# Mutating a minibinder against a ketosteroid isomerase-like protein

The target is a ketosteroid isomerase-like protein from Nocardiopsis, or possibly one domain of it.

Target sequence: MRSQARAPDITAGDVAATIGAEHVRLSYHYLDQADMEGYMSLLDPEARLHHPGHPVSRGPDEAAAAMESLAYTRGRHRIFKTVSEGDTVAAIGRFTGRAAPFGNTYETEFVDVFTLSGHGLLLSCRRFCWNGRN

Starting binder sequence: SKKKEFKQRAKHIVDILDLLIEKLEENGGEISIEELNKREEKVKTLDKIFKMLQKELGDKELEKKFEEKAKKLDELFKELKKKK

Modelled complex:
Amino acid sequence: MRSQARAPDITAGDVAATIGAEHVRLSYHYLDQADMEGYMSLLDPEARLHHPGHPVSRGPDEAAAAMESLAYTRGRHRIFKTVSEGDTVAAIGRFTGRAAPFGNTYETEFVDVFTLSGHGLLLSCRRFCWNGRN
Amino acid sequence: SKKKEFKQRAKHIVDILDLLIEKLEENGGEISIEELNKREEKVKTLDKIFKMLQKELGDKELEKKFEEKAKKLDELFKELKKKK
């Protein structure tokens, strides 16, 4: 529901909370551009990310390092659908990437389940993958 | 600082407009009139939020970027709605 009910005094916190699902989509865009400052700026300082093949990442610095290690900054994310309820956003998509520069390409289909902070920042992510390469 | 946070959020909004433009250019013809209206309302909300942030920031470069992308979105919405 895009509401106009509280036009006069929208706080920065209200701003972030109302666009949380857009922040999820934006996070993939930043990864596709290898914009790690952008990616980190969307993460809550207490963020926890769980991706197959990598230990849990705690906070923006570890998360950025994990995305680089998993090569999610060397490819393209296509998000087919997002589903939102409360502070939870599920993103259904596919990552097409390369293991290294000039290496073989691969595709991984995934569902990412995010939780959002009260400010709409990414507080947690758990990726579920299938079809081999995680 | 609050100004640093406000700037980051304003930059996020500008980038969100880019994503909206990209999706409309790629798949706009397949989007229903109802969904186009929903996205238009989202852009109006983003505009309101951006203007609130700019009252504290006064960042002319970000404002120029926002206005450019908002104008492009307005043109895209008009064109896509005419085809329905």

All structures and outcomes here are computed predictions, and none has been tested by experiment.

## Round 1: Leu19 to Met

Leu19, in the binder's first helix, rests against target Leu26 and His29. Changing it to Met is predicted to strengthen binding, and this design becomes the incumbent, the one that later mutations build on and are compared with.

Met19 keeps both contacts and adds target Arg25, while binder Ile16 gains contact with target Leu26. The longer, flexible side chain probably covers this patch more fully.

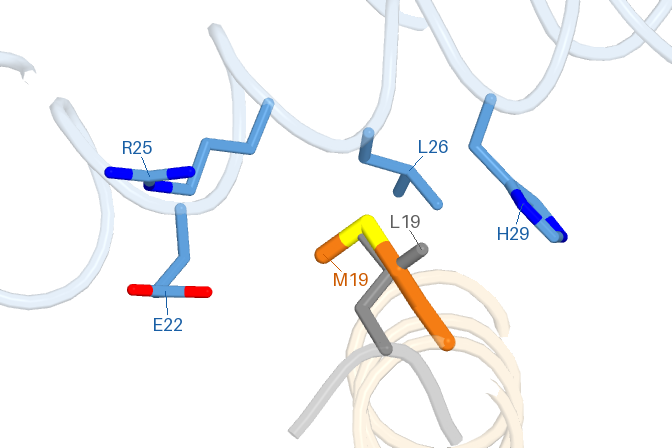
Leu19 to Met, with the old side chain in gray, the new one in orange, and target Glu22, Arg25, Leu26 and His29 in blue. The close-ups each come from a single predicted structure, whose polar contacts are dashed; some don't hold up in repeat predictions, and the text doesn't count them.

## Round 2: Glu22 to Asp

The binder's Glu22, in the first helix, only grazes target His29 and Gln33. With Asp, predicted affinity is about the same, and the incumbent stays. The shorter acid brushes the same residues, suggesting that its length matters little.

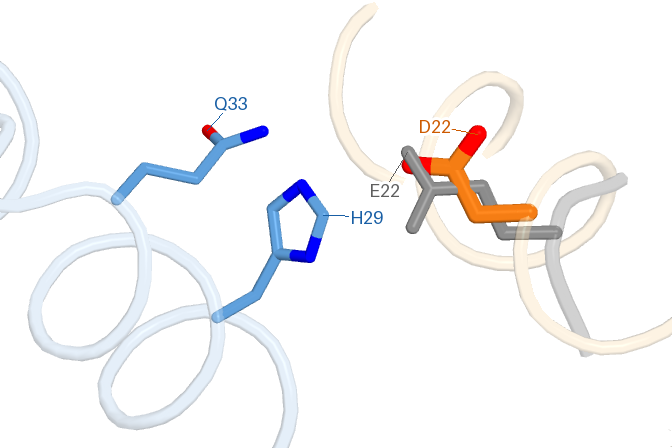
Binder Glu22 to Asp, beside target His29 and Gln33.

## Round 3: Asp15 to Gln

Asp15, in the binder's first helix, lies against target Leu26 and Tyr30 and hydrogen bonds to that tyrosine. Predicted affinity falls sharply with Gln, so the mutation is dropped.

Gln15 still touches target Leu26 but leaves Tyr30 and bonds to His29. The new hydrogen bond apparently cannot replace the old one.

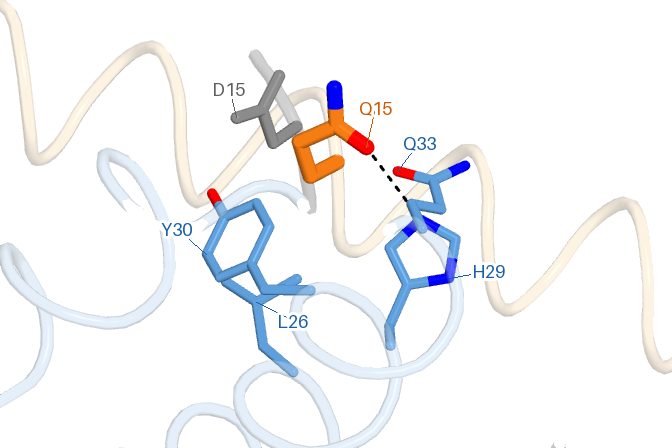
Asp15 to Gln, with target Leu26, His29, Tyr30 and Gln33.

## Round 4: Asp15 to Asn

Asn keeps the size of binder Asp15, the partner of target Tyr30, while removing its charge. This mutation is predicted to weaken binding greatly and is discarded.

Asn15 only skims target Leu26, His29 and Tyr30. The binder shifts, and its Glu26 loses a salt bridge to target Arg76. Although binder His12 now bonds to Tyr30, that hydroxyl seems better served by a carboxylate, a stronger hydrogen bond acceptor than an amide.

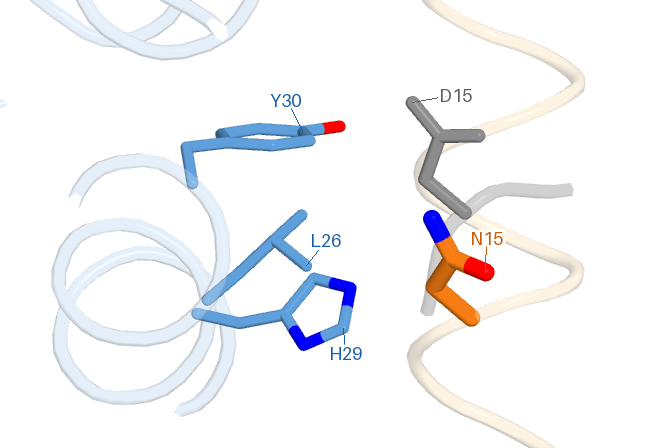
Asp15 to Asn, with target Leu26, His29 and Tyr30.

## Round 5: Leu20 to Tyr

Leu20, in the binder's first helix, has no lasting contact with the target. Predicted affinity rises with Tyr, and the mutation joins Met19 in the incumbent.

Tyr20 leans on target Glu22 and hydrogen bonds to it, so the gain plausibly comes from a ring long enough to deliver a donor to that acid. Elsewhere, the binder's own Glu22 gains a hydrogen bond to target His29, and binder Lys42 loses its close packing with target Glu22.

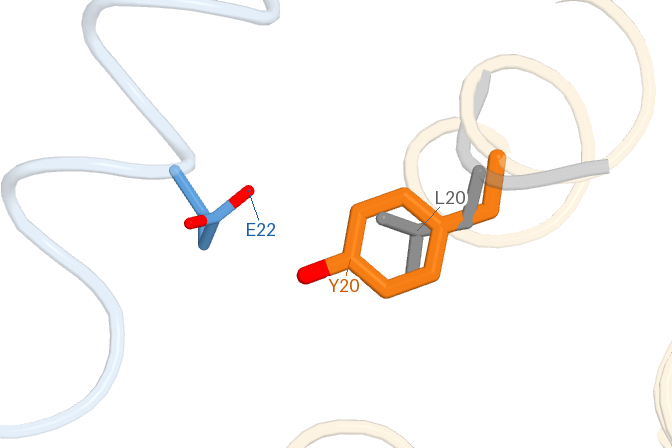
Leu20 to Tyr, beside target Glu22.

## Round 6: Lys7 to Arg

Lys7, early in the binder's first helix, has no regular partner on the target. Arg leaves predicted binding essentially unchanged and is not kept. It finds no partner either, which likely explains the indifference.

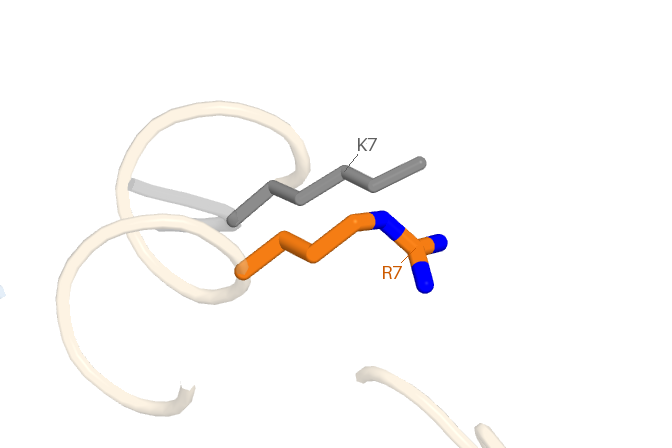
Lys7 to Arg, with no target residue near enough to draw.

## Round 7: Met19 to Tyr

Binder Met19 spans target Arg25, Leu26 and His29. When Tyr replaces it, predicted affinity falls steeply, and Met stays.

Tyr19 reaches Arg25 and His29 but loses Leu26, perhaps because a rigid ring cannot follow the surface. Hydrogen bonds from binder Glu5 to target His119 and from binder Glu22 to target His29 also disappear.

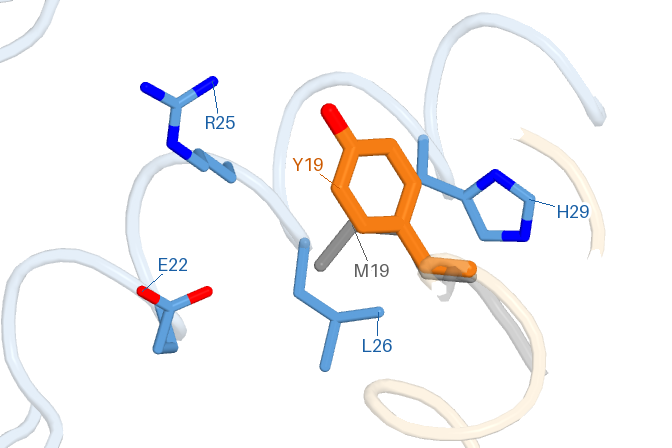
Met19 to Tyr, with target Glu22, Arg25, Leu26 and His29.

## Round 8: Leu46 to Trp

In the binder's second helix, Leu46 contacts target Ile19. Trp makes little difference to predicted affinity, so the incumbent stands.

Trp46 touches target Ile19 and Glu22, but the binder shifts, separating its Asp15 from target Leu26 and its Ile16 from target Glu22. The gains and losses may cancel.

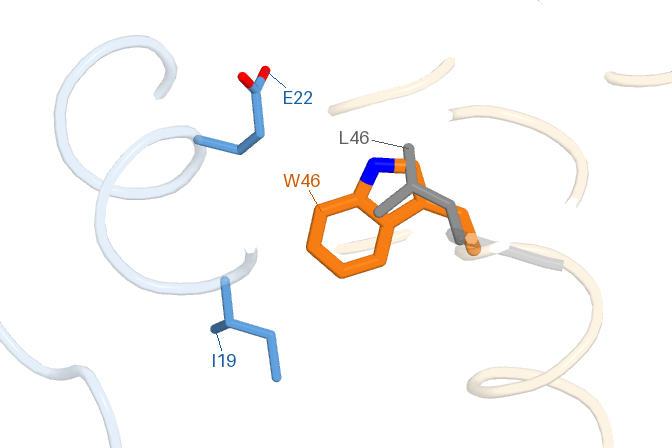
Leu46 to Trp, with target Ile19 and Glu22.

## Round 9: Ile31 to Glu

Ile31 sits in the binder's loop, without a stable target contact. Predicted affinity holds level with Glu, and Ile is retained. Glu31 does not engage the target either, and a contact gained between binder Ile49 and target Val15 brings no evident benefit.

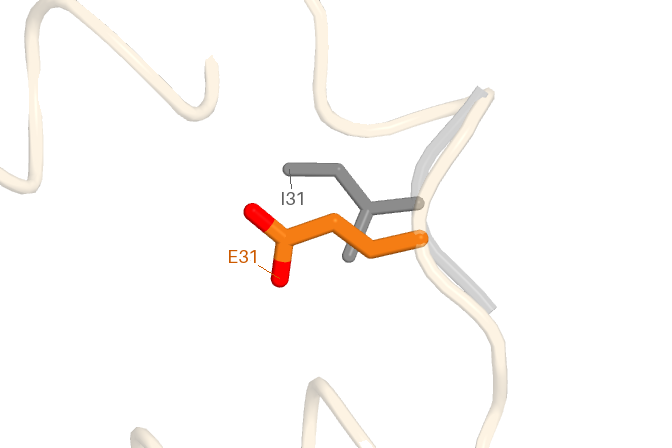
Ile31 to Glu, with no target residue close enough to show.

## Round 10: Lys44 to Gly

Lys44, in the binder's second helix, makes no persistent contact with the target. The Gly variant is predicted to bind about as well and is set aside. Gly44 also lacks a partner, and binder Ile49 again meets target Val15. Glycine often destabilizes helices, but no cost shows here.

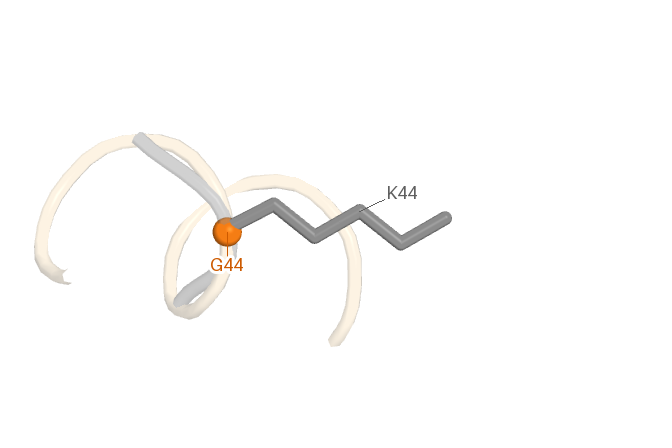
Lys44 to Gly, with no target residue within drawing range.

## Round 11: Asp15 to Arg

Arg reverses the charge of binder Asp15, next to target Leu26 and Tyr30. The result is a large fall in predicted affinity, and Asp remains.

Arg15 touches both residues but lacks the hydrogen bond to Tyr30, and binder Ile16 loses target Leu26. Gln and Asn lose this bond too, which suggests that contact alone is not enough.

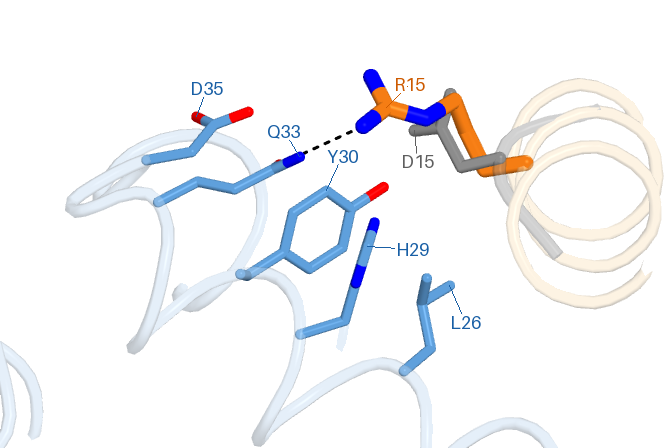
Asp15 to Arg, with target Leu26, His29, Tyr30, Gln33 and Asp35.

## Round 12: Met19 to Arg

Binder Met19, lying across target Arg25, Leu26 and His29, becomes the flexible but charged Arg. This is predicted to weaken binding, so the incumbent holds.

Arg19 keeps Arg25 and His29 but, like Tyr, loses Leu26. That loss is a likely cause, along with repulsion from the positive charge of target Arg25.

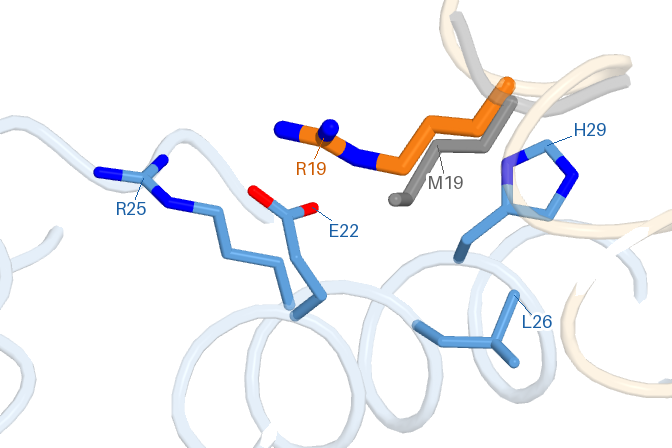
Met19 to Arg, with target Glu22, Arg25, Leu26 and His29.

## Round 13: Met52 to Ile

Met52, in the binder's second helix, meets target Asp9 and Ile10. Predicted affinity hardly moves with Ile, which is not carried forward.

Ile52 retains only Ile10, and binder Glu22 loses its hydrogen bond to target His29. Neither lost interaction appears essential.

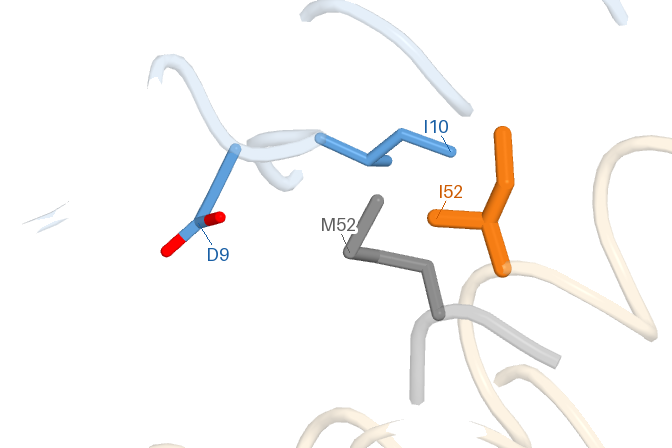
Met52 to Ile, with target Asp9 and Ile10.

## Round 14: Tyr20 to Glu

Binder Tyr20 touches and hydrogen bonds to target Glu22. With Glu in its place, predicted affinity falls, and Tyr is kept.

Glu20 gives up those interactions and sets one negative charge near another, which probably accounts for the decline. The bond from binder Glu22 to target His29 is lost as well.

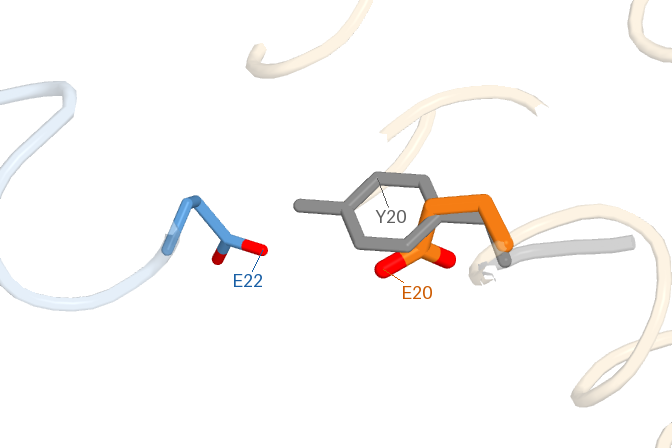
Tyr20 to Glu, beside target Glu22.

## Round 15: Asp15 to Pro, Leu46 to Tyr and Met52 to Leu

These mutations replace binder Asp15, at target Leu26 and Tyr30; binder Leu46, at target Ile19; and binder Met52, at target Asp9 and Ile10. Together they are predicted to weaken binding severely, and none is adopted.

The binder cannot be placed reliably, so there are no new contacts to interpret. Pro15 is a reasonable suspect, since it removes the carboxylate and tends to break helices, but its effect is not isolated.

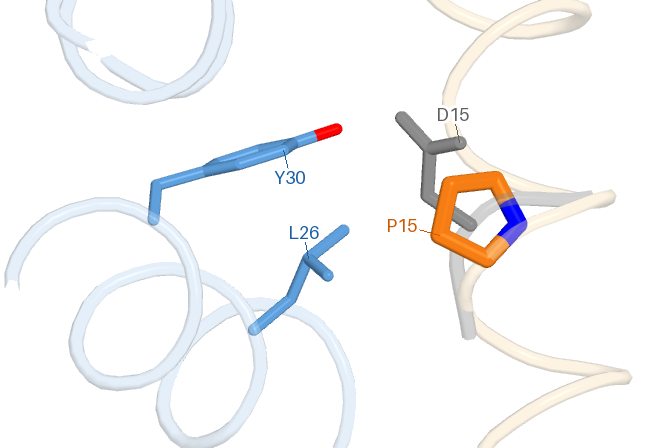
Asp15 to Pro, with target Leu26 and Tyr30.

## Round 16: His12 to Asp

His12, in the binder's first helix, nestles among target Leu26, Tyr30, Ser41 and Leu42 and hydrogen bonds to Ser41. Predicted affinity falls far with Asp, leaving the incumbent in place.

Asp12 keeps Leu26 and bonds to target His23 and Tyr30, but abandons Ser41 and Leu42. Binder Tyr20 also loses its packing against target Glu22. New contacts from binder Glu5 and Phe6 around target Ala12 do not compensate, suggesting that a small acid cannot fill the ring's site.

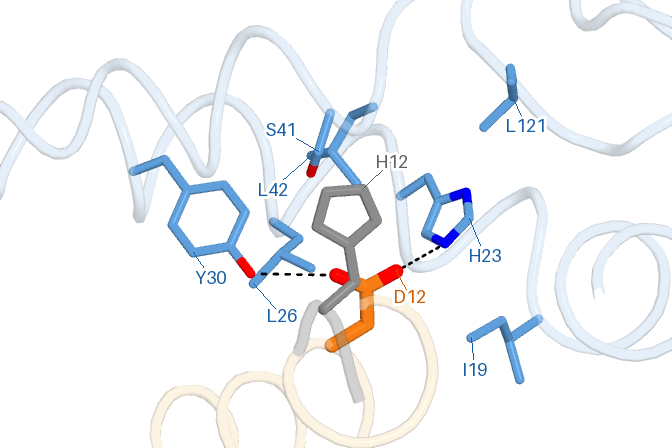
His12 to Asp, with target residues including His23, Leu26, Tyr30, Ser41 and Leu42.

## Round 17: Arg9 to Val

Arg9, in the binder's first helix, rests on target Leu121. Val is predicted to weaken binding and is passed over. It makes only a glancing contact with target Val15 and is presumably too short to reach Leu121.

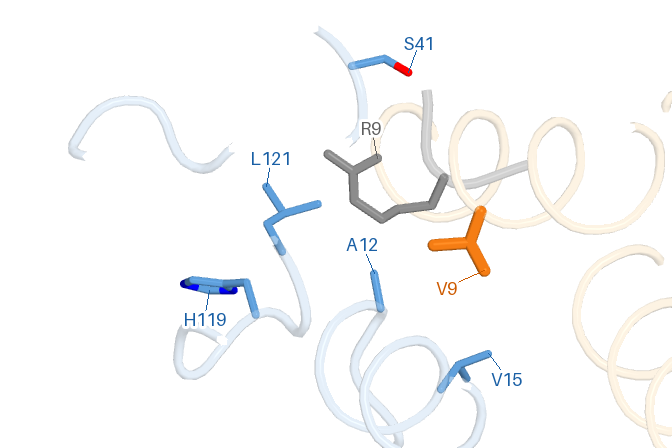
Arg9 to Val, with target Ala12, Val15, Ser41, His119 and Leu121.

## Round 18: Glu5 to Ser, Gln8 to Ile and Thr45 to Ile

In the binder's first helix, Glu5 hydrogen bonds to target His119, and Gln8 touches and bonds to target Ser41. In its second, Thr45 just reaches target Thr18. With all three mutated, predicted affinity rises, and the combination becomes the incumbent.

Ile45 now sits against target Thr18, and binder Arg9 takes over bonding to target His119. Ser5 has no regular contact, Ile8 only brushes target Ser41, and binder Glu22 loses its bond to target His29. The new packing and the Arg9 bond may outweigh these losses, but no single mutation can be credited.

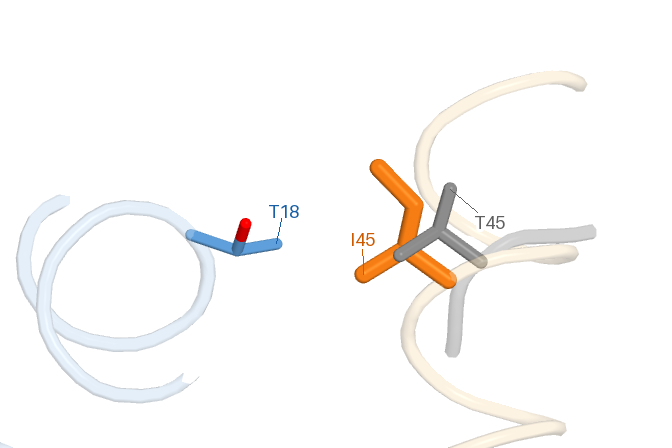
Thr45 to Ile, beside target Thr18.

## The final design

The best design carries Glu5 to Ser, Gln8 to Ile, Leu19 to Met, Leu20 to Tyr and Thr45 to Ile. It is predicted to bind far more strongly than the starting binder, and its interface is modelled with confidence.

Final sequence: SKKKSFKIRAKHIVDILDMYIEKLEENGGEISIEELNKREEKVKILDKIFKMLQKELGDKELEKKFEEKAKKLDELFKELKKKK

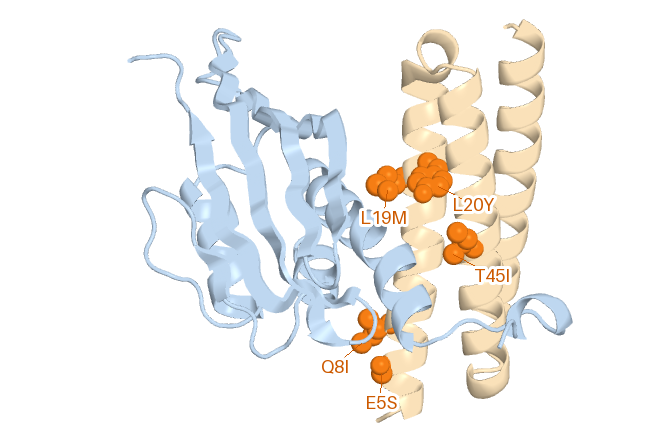
The final complex, with the target in pale blue, the binder in pale orange and the mutated side chains as orange spheres.

## What this target wants from a binder

The predictions favor a first helix anchored around target Leu26 and Tyr30. Binder His12 supplies a ring that meets target Leu42 and bonds to Ser41, while binder Asp15 offers Tyr30 a short carboxylate. Position 19 does best with flexible, uncharged Met across target Arg25, Leu26 and His29. Position 20 suits an aromatic donor for target Glu22, and position 9 a long side chain that reaches target His119 or Leu121.

Support comes from nonpolar contacts, with binder Ile16 at target Glu22 and Leu26, binder Ile45 at target Thr18, and binder Ile49 at target Val15 and Ile19. Binder Glu26 and Lys42 form salt bridges with target Arg76 and Glu22, respectively.

The single mutations tried at binder positions 7, 22, 31, 44, 46 and 52 offer no predicted gain. The predictions argue against replacing Asp15, shrinking His12 to Asp or Arg9 to Val, putting Tyr or Arg at position 19, and placing an acid at position 20 opposite target Glu22.